# Fitting a minibinder to a RelE/StbE toxin

The surface this binder covers is mostly helical, mixing charged side chains with small alanines and aromatic rings. It belongs to a type II toxin-antitoxin mRNA interferase toxin of the RelE/StbE family, from Alphaproteobacteria. Every structure and binding effect described here is computed, not measured.

Target sequence: MRLVFAPLAARRLREIQAYIAFAASLSTALGVIHRIRQSAEMLTDFPLLGREWGDGATRALQVSGLPYRIHYRLRGDVVEIVTIHHDRQKPPRFG

Starting binder, 82 residues: SKEEKKYLDVAVKLLKLYAAGLVEEKGGEVTKEDVLEIYDEIIEFIREHFKDKEGGEEIVEEMAKKLRKLADEIYEEIEKSR

A model of the two together, with the target as the first chain:
């Protein structure tokens, strides 16, 4: 199957990259982006790896070890990455 | 300041990285608007960080001038390589 990033997903990747680059380093940001892209590429071999999302029009794959979820859909021979969601971090509860 | 220098250094690297991605994706169809859009995205991150800091507006203005000059130069290089 072919992998395609929709415009929103491409923008989310740039936002994630910028956020991490400013908060930590560009090297760290590139590593995180690489891991997200690797997870998306697995979907070309395993398109059903993500669970069905909402009404089943899309699927979601959690990126292992990172707070990012890939939302995608299957259209013919194309895996289309619709967006990348950053899981909200909950405040620490230990006081 | 060290923080200003760090932010500018990261912003310069991001702008170059994003512009290279535009060229890889669009080739000769890259527009000046495409380059200015990635510039605007980077400036927004800088503005958000400095908005509540003393002298932040002046800091952002100075960085925006430098980054805009770089964005213009990048587009000129893209246009020349067509």
């Amino acid at each position: 199957m072919r992998l395609v990033f929709a415009p929103l997903a491409a923008r989310r990747l740039r936002e994630i990259q910028a956020y991490i680059a400013f908060a930590a380093s560009l090297s760290t940001a590139l590593g995180v982006i690489h891991r997200i892209r690797q997870s998306a590429e697995m979907l070309t071999d395993f398109p059903l790896l993500g669970r069905e999302w909402g009404d089943g029009a899309t699927r979601a794959l959690q990126v292992s070890g990172l707070p990012y979820r890939i939302h995608y859909r299957l259209r013919g021979d194309v895996v289309e990455i619709v967006t990348i969601h950053h899981d909200r971090q909950k405040p620490p509860r230990f006081g | 300041s060290k923080e200003e220098k760090k932010y500018l250094d990261v912003a310069v690297k991001l702008l170059k990285l994003y512009a290279a991605g535009l060229v890889e994706e669009k080739g000769g169809e890259v527009t000046k608007e495409d380059v200015l859009e990635i510039y605007d995205e980077i400036i927004e991150f800088i503005r958000e960080h400095f908005k509540d800091k003393e002298g932040g507006e002046e800091i952002v203005e100075e960085m925006a001038k430098k980054l805009r000059k770089l964005a213009d130069e990048i587009y000129e290089e893209i246009e020349k390589s067509r």

On the binder's first helix, Y7, V10, A11 and L14 gather around target F22, K13 rests on target L26, and Y18 meets target R14. On its second helix, F45 and I46 also reach F22, while E41 forms a salt bridge with R14. Each mutant is made from the running best, initially this binder, and compared with it.

## A to M at position 11, Y to F at position 18

What happens to affinity when M11 and F18 enter the binder? Predicted affinity falls sharply, and no reliable complex emerges. Methionine may crowd target F22 where alanine fits, while phenylalanine lacks the hydroxyl that probably supplies Y18's hydrogen bond to the target R14 backbone.

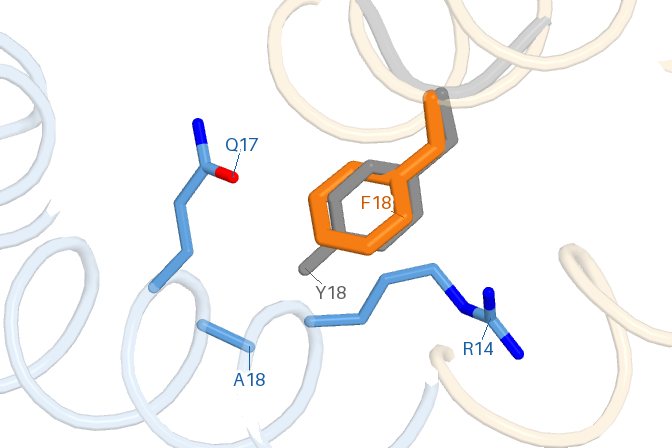
Y to F at position 18 on the earlier pose, old side chain gray, new orange, and target R14, Q17 and A18 blue. Only one of the repeated predictions is pictured each time, with dashes for its possible hydrogen bonds; some don't hold up in repeat predictions, and the text doesn't count them.

## A to N at position 11, E to Q at position 41

Do N11 and Q41 weaken binding? Yes, severely in the prediction, which cannot place the binder with confidence. Asparagine puts a polar group where alanine touches target F22, and glutamine removes the charge that pairs with target R14. Either could be responsible.

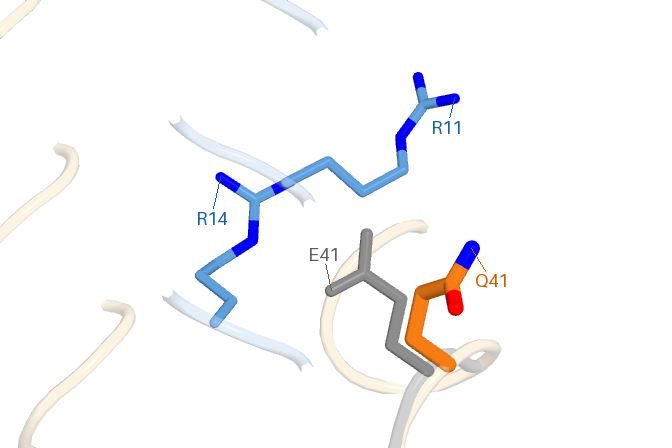
E to Q at position 41 on the earlier pose, with target R11 and R14.

## Y to W at position 7, F to M at position 45

Would W7 and M45 be worth keeping? No, modelled binding declines. Tryptophan preserves the contact with target F22. Methionine still covers target A18, Y19 and F22 but loses E15, suggesting that a flexible chain fills this patch less well than a flat ring.

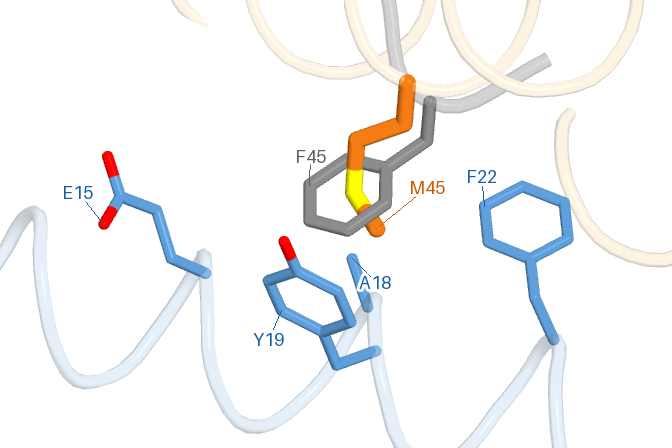
F to M at position 45, with target E15, A18, Y19 and F22.

## K to R at position 6, I to L at position 42

Do R6 and L42 leave binding unchanged? No, predicted binding goes up, and this mutant becomes the running best.

Lysine only grazes target A24, whereas arginine, with its branched, donor-rich tip, hydrogen-bonds to the target F22 backbone. Leucine settles against F22, which isoleucine hardly reaches. Binder L14 gains target Q17 and binder L17 gains target L26, though binder A11 eases off F22. Either edit could account for the improvement.

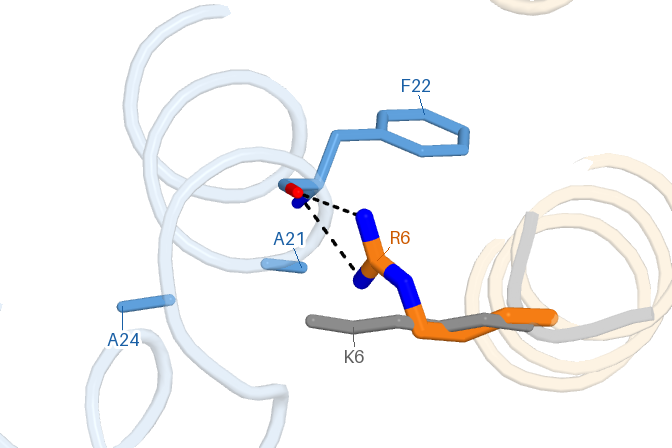
K to R at position 6, with target A21, F22 and A24.

## V to I at position 10, G to M at position 21

How does affinity respond to I10 and M21 in the binder? Computed affinity falls. Isoleucine keeps valine's contacts with target A21 and F22. Methionine, replacing a glycine with no steady partner, merely brushes target L13, R14, Q17 and R37, and binder L17 loses target L26. The added bulk may disturb the fit.

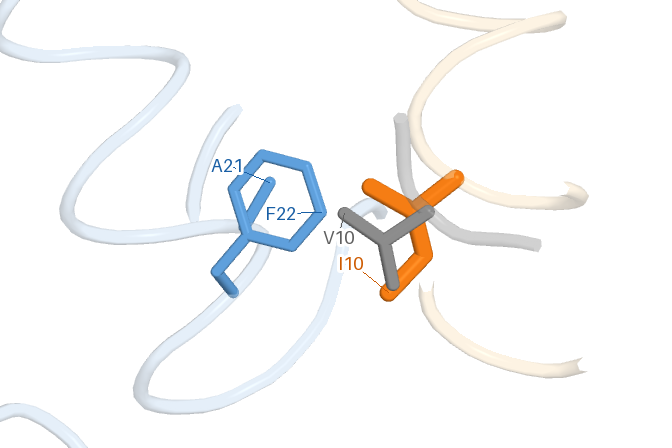
V to I at position 10, with target A21 and F22.

## L to M at position 42, F to L at position 45

Do M42 and L45 weaken binding? Yes, the predicted loss is large. Position 42 stays on target F22, position 45 shifts from target A18 to F22, and binder A11 regains F22. Losing the ring may matter, but these modest shifts hardly explain so steep a drop.

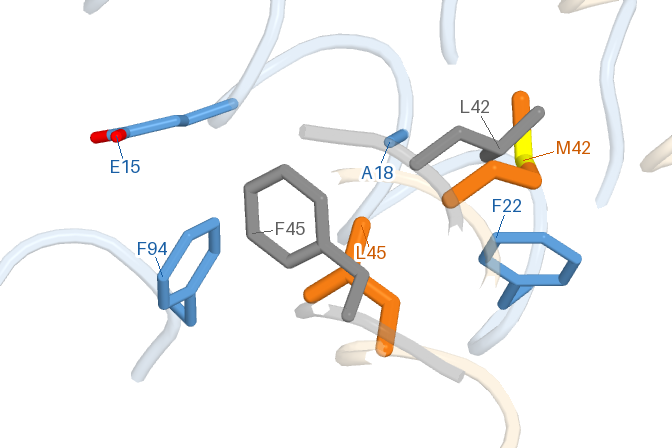
L to M at position 42 and F to L at position 45, with target E15, A18 and F22.

## A to F at position 11, Y to D at position 18

Are F11 and D18 worth adopting? No, modelled binding declines steeply, with no dependable bound arrangement. A ring may not fit where alanine skims target F22, and short aspartate may fail to replace tyrosine's packing and hydrogen bond at target R14.

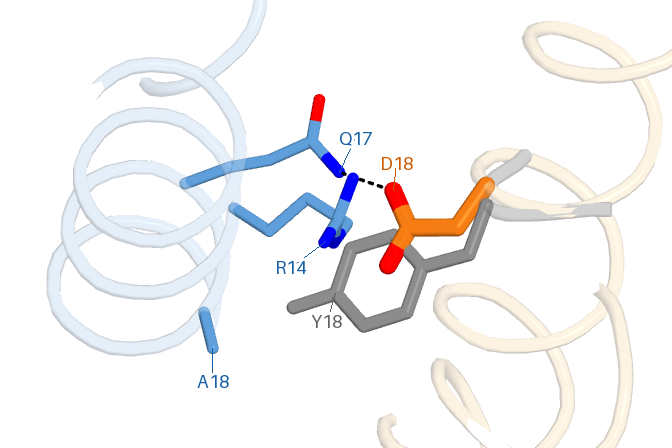
Y to D at position 18, with target R14, Q17 and A18.

## Y to I at position 7, Y to N at position 18

Is binding the same with I7 and N18? No, it is predicted to rise, and both edits join the running best.

Isoleucine keeps the contact with target F22. Asparagine still lies against target R14 but trades tyrosine's backbone hydrogen bond for one to target Q17. Binder E37 gains a salt bridge with R14, perhaps because the smaller residue leaves room. Binder A11 returns to F22, while binder L17 leaves target L26. Neither edit is tested alone.

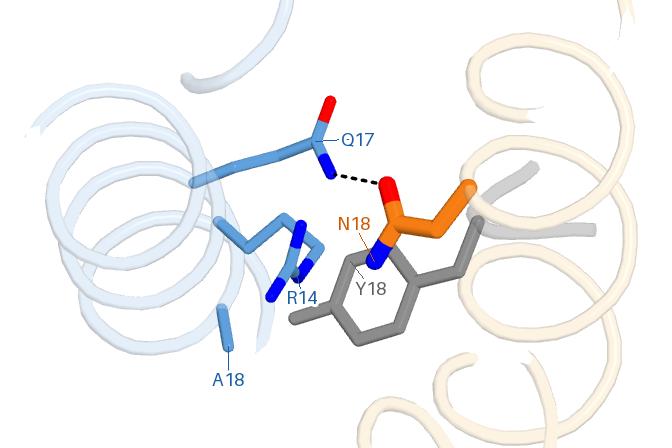
Y to N at position 18, with target R14, Q17 and A18.

## V to S at position 10, F to W at position 45

What do S10 and W45 do to affinity? Predicted affinity drops sharply. Small, polar serine gives up valine's packing on target A21 and F22, while tryptophan keeps phenylalanine's partners. Binder L14 also loses A21, and binder E37 its bridge to target R14, suggesting a wider disturbance.

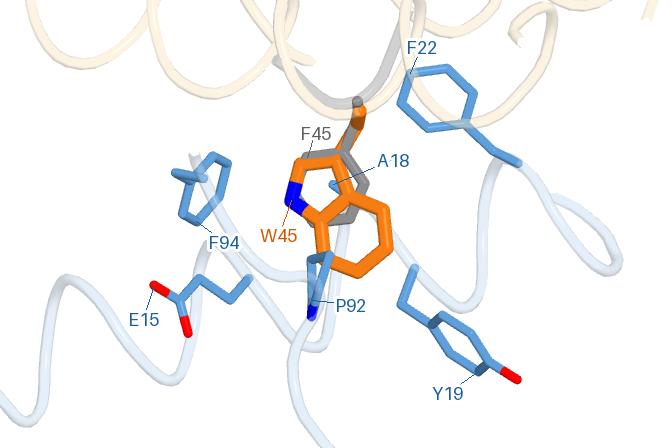
F to W at position 45, with target E15, A18, Y19 and F22.

## K to L at position 13, N to R at position 18

Do L13 and R18 weaken binding? Yes, greatly in the model, leaving the binder's placement uncertain. Arginine may be repelled by target R14 and forfeit asparagine's bond to target Q17. Leucine may also fit target L26 less well than lysine's long stem does.

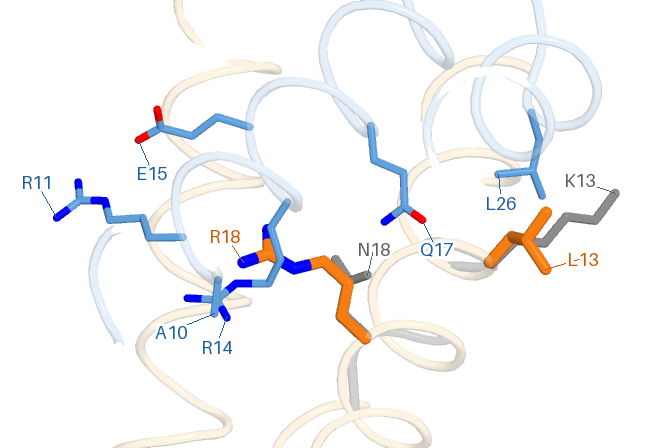
K to L at position 13 and N to R at position 18 on the earlier pose, with target R14, Q17 and L26.

## I to Y at position 7, V to I at position 10

Would Y7 and I10 be worth keeping? Yes, predicted binding improves, making this the running best.

Both positions keep their partners: target F22 for position 7, and target A21 and F22 for position 10. Binder R6 adds hydrogen bonds to the target backbone at A21 and A24, while binder A11 and I46 leave F22. The larger side chains may seat the helix in a way that suits R6. Since I10 also appears in an unsuccessful mutant, its accompanying residues seem to matter.

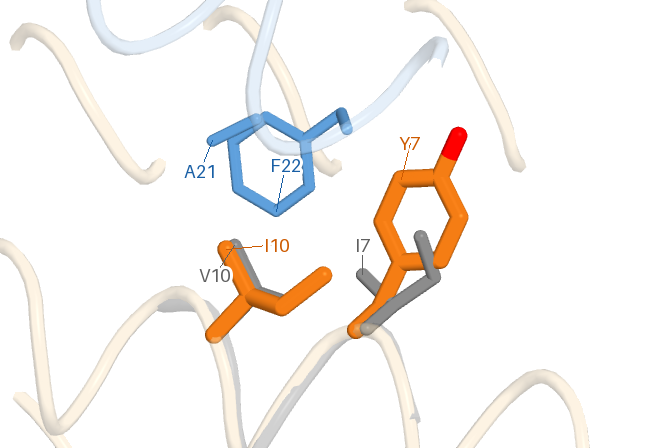
I to Y at position 7 and V to I at position 10, with target A21 and F22.

## R to Y at position 6, L to I at position 14

Do Y6 and I14 leave binding unchanged? No, computed binding goes far down. Tyrosine only skims the target residues whose backbone arginine hydrogen-bonds to. Isoleucine, branching nearer the main chain than leucine, keeps target A18 and F22 but loses Q17, A21 and L26. Binder F45 also loses target E15.

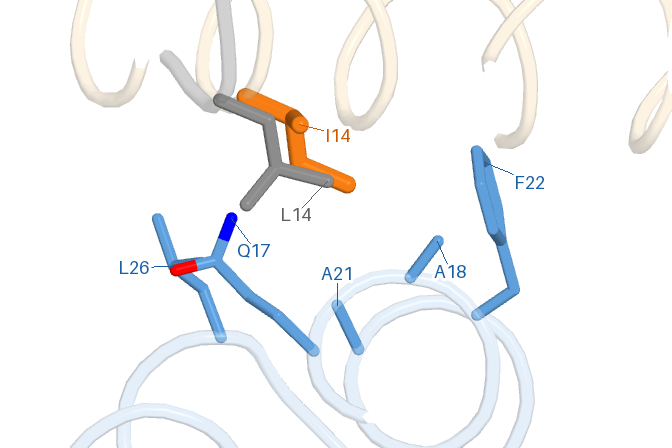
L to I at position 14, with target Q17, A18, A21, F22 and L26.

## E to D at position 41, F to W at position 45

What happens to affinity with D41 and W45? It is predicted to fall heavily, and no trustworthy complex forms. Aspartate keeps glutamate's charge but may fall short of target R14. Tryptophan may be too bulky for phenylalanine's place on the target helix.

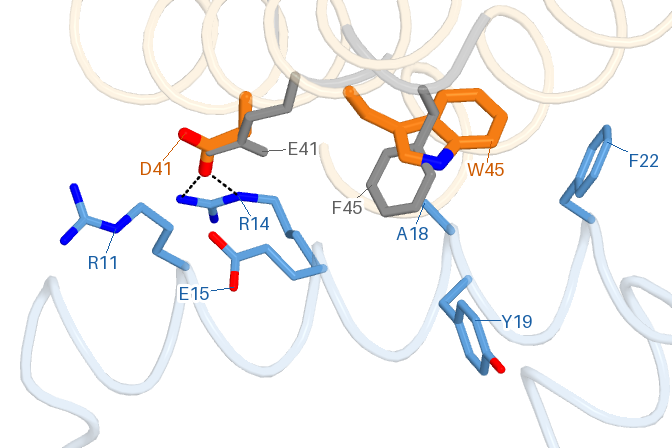
E to D at position 41 and F to W at position 45, with target R14, A18 and F22.

## Y to F at position 7, L to Q at position 14

Do F7 and Q14 weaken binding? Yes, the expected loss is large, with no clear docking position. Position 7 retains a ring that could meet target F22, so suspicion falls more on putting a polar amide among target A18, A21, F22 and L26, though the effects are not separated.

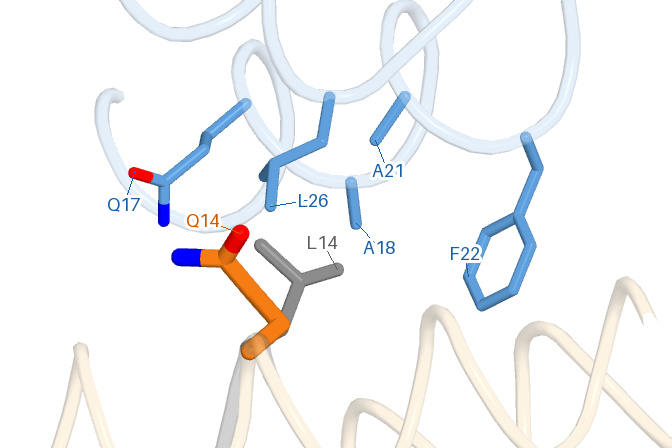
L to Q at position 14 on the earlier pose, with target A18, A21, F22 and L26.

## F to L at position 45, H to Y at position 49

Do L45 and Y49 deserve a place? No, modelled binding declines. Leucine holds target A18 and F22 but misses E15 and Y19, while binder A11 and I46 regain F22. Neither residue at position 49 steadily touches the target, so reduced coverage at 45 is the likelier cause.

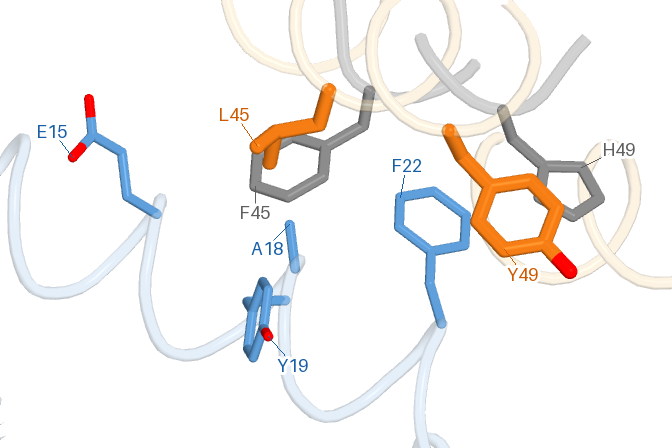
F to L at position 45 and H to Y at position 49, with target E15, A18, Y19 and F22.

## R to L at position 6, E to W at position 41

Does binding hold steady with L6 and W41? No, predicted binding plunges, and the complex is too uncertain to interpret. Leucine's side chain cannot donate arginine's hydrogen bonds to the target backbone, and tryptophan cannot form glutamate's salt bridge with target R14.

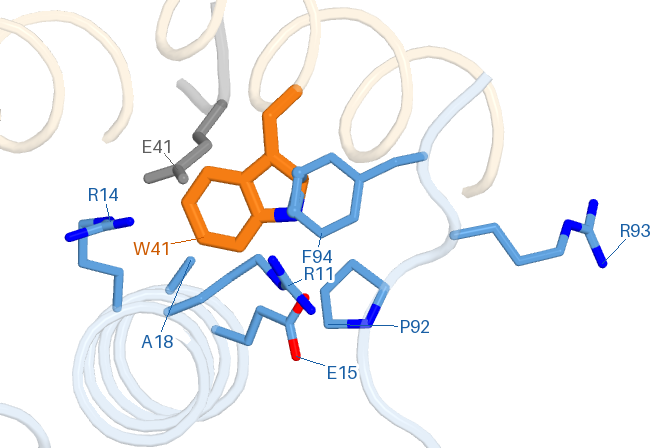
E to W at position 41, with target R11, R14, E15 and A18.

## L to F at position 14, I to T at position 38

Where does affinity go with F14 and T38? Computed affinity falls sharply, without a convincing bound structure. A rigid ring may overfill leucine's space between target Q17, A18, A21, F22 and L26. Threonine offers less hydrocarbon than isoleucine to rest against target R14.

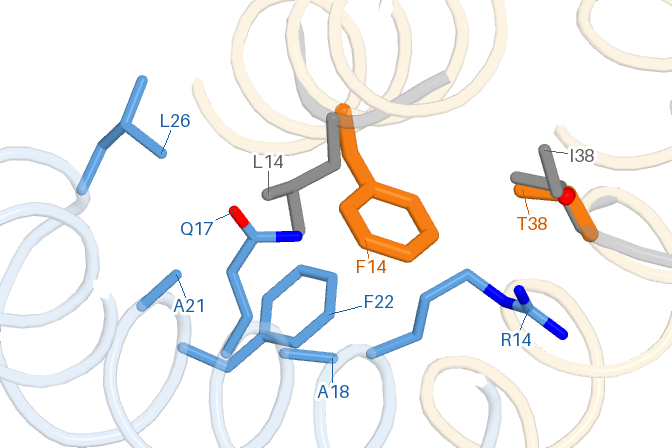
L to F at position 14 and I to T at position 38 on the earlier pose, with target R14, A18 and F22.

## N to E at position 18, E to Q at position 37

Do E18 and Q37 weaken binding? Yes, they are predicted to. Position 18 keeps its packing on target R14 and its hydrogen bond to target Q17. However, neutral Q37 loses the salt bridge, and binder I38 slips off R14. Moving the negative charge to position 18 apparently does not compensate.

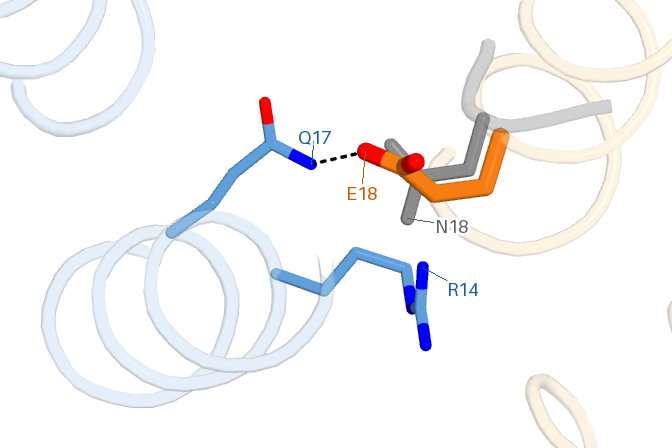
N to E at position 18, with target R14 and Q17.

## I to F at position 10, E to Q at position 37

Would F10 and Q37 be worth adopting? No, expected binding declines greatly, and the binder finds no reliable placement. The charge facing target R14 is again removed. The steeper loss this time suggests that phenylalanine also crowds target A21 and F22, where isoleucine fits.

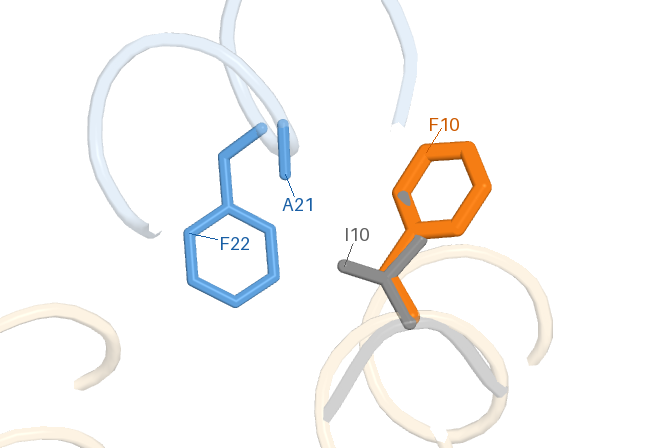
I to F at position 10, with target A21 and F22.

## What this target wants from a binder

The best design overall carries K to R at position 6, V to I at position 10, Y to N at position 18 and I to L at position 42. Its interface is confidently modelled, and its predicted binding is far better than the starting binder's.

Final sequence: SKEEKRYLDIAVKLLKLNAAGLVEEKGGEVTKEDVLEIYDELIEFIREHFKDKEGGEEIVEEMAKKLRKLADEIYEEIEKSR

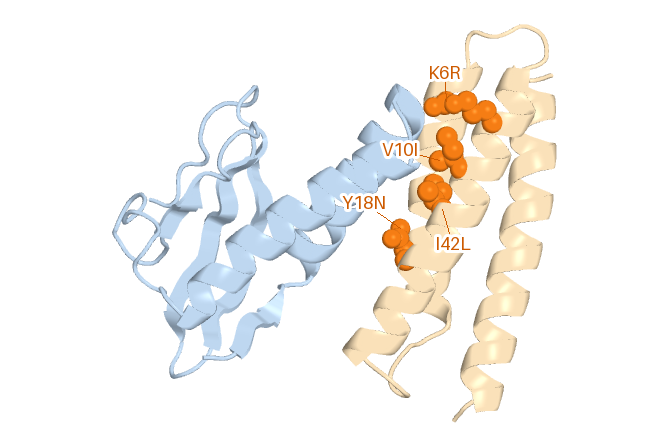
The final complex, target pale blue and binder pale orange, with side chains that differ from the start as orange spheres.

Because the edits come in pairs, preferences at single positions are inferences. Around target F22, the predictions favor closely fitted hydrophobic binder residues: Y7, I10, L14, L42 and F45. Position 7 also accommodates isoleucine, whereas every mutant replacing L14 or F45 fares worse. Beside this patch, they favor arginine at position 6 to hydrogen-bond with the target backbone. Binder K13 and L17 add packing on target L26 and L30, respectively.

Around target R14, the predictions favor binder glutamates at 37 and 41 for salt bridges, I38 for packing, and a compact asparagine at 18 that also bonds to target Q17. They argue against neutralizing either glutamate, shortening E41, placing a positive charge at 18, enlarging A11, or putting polar or aromatic side chains at 10 and 14.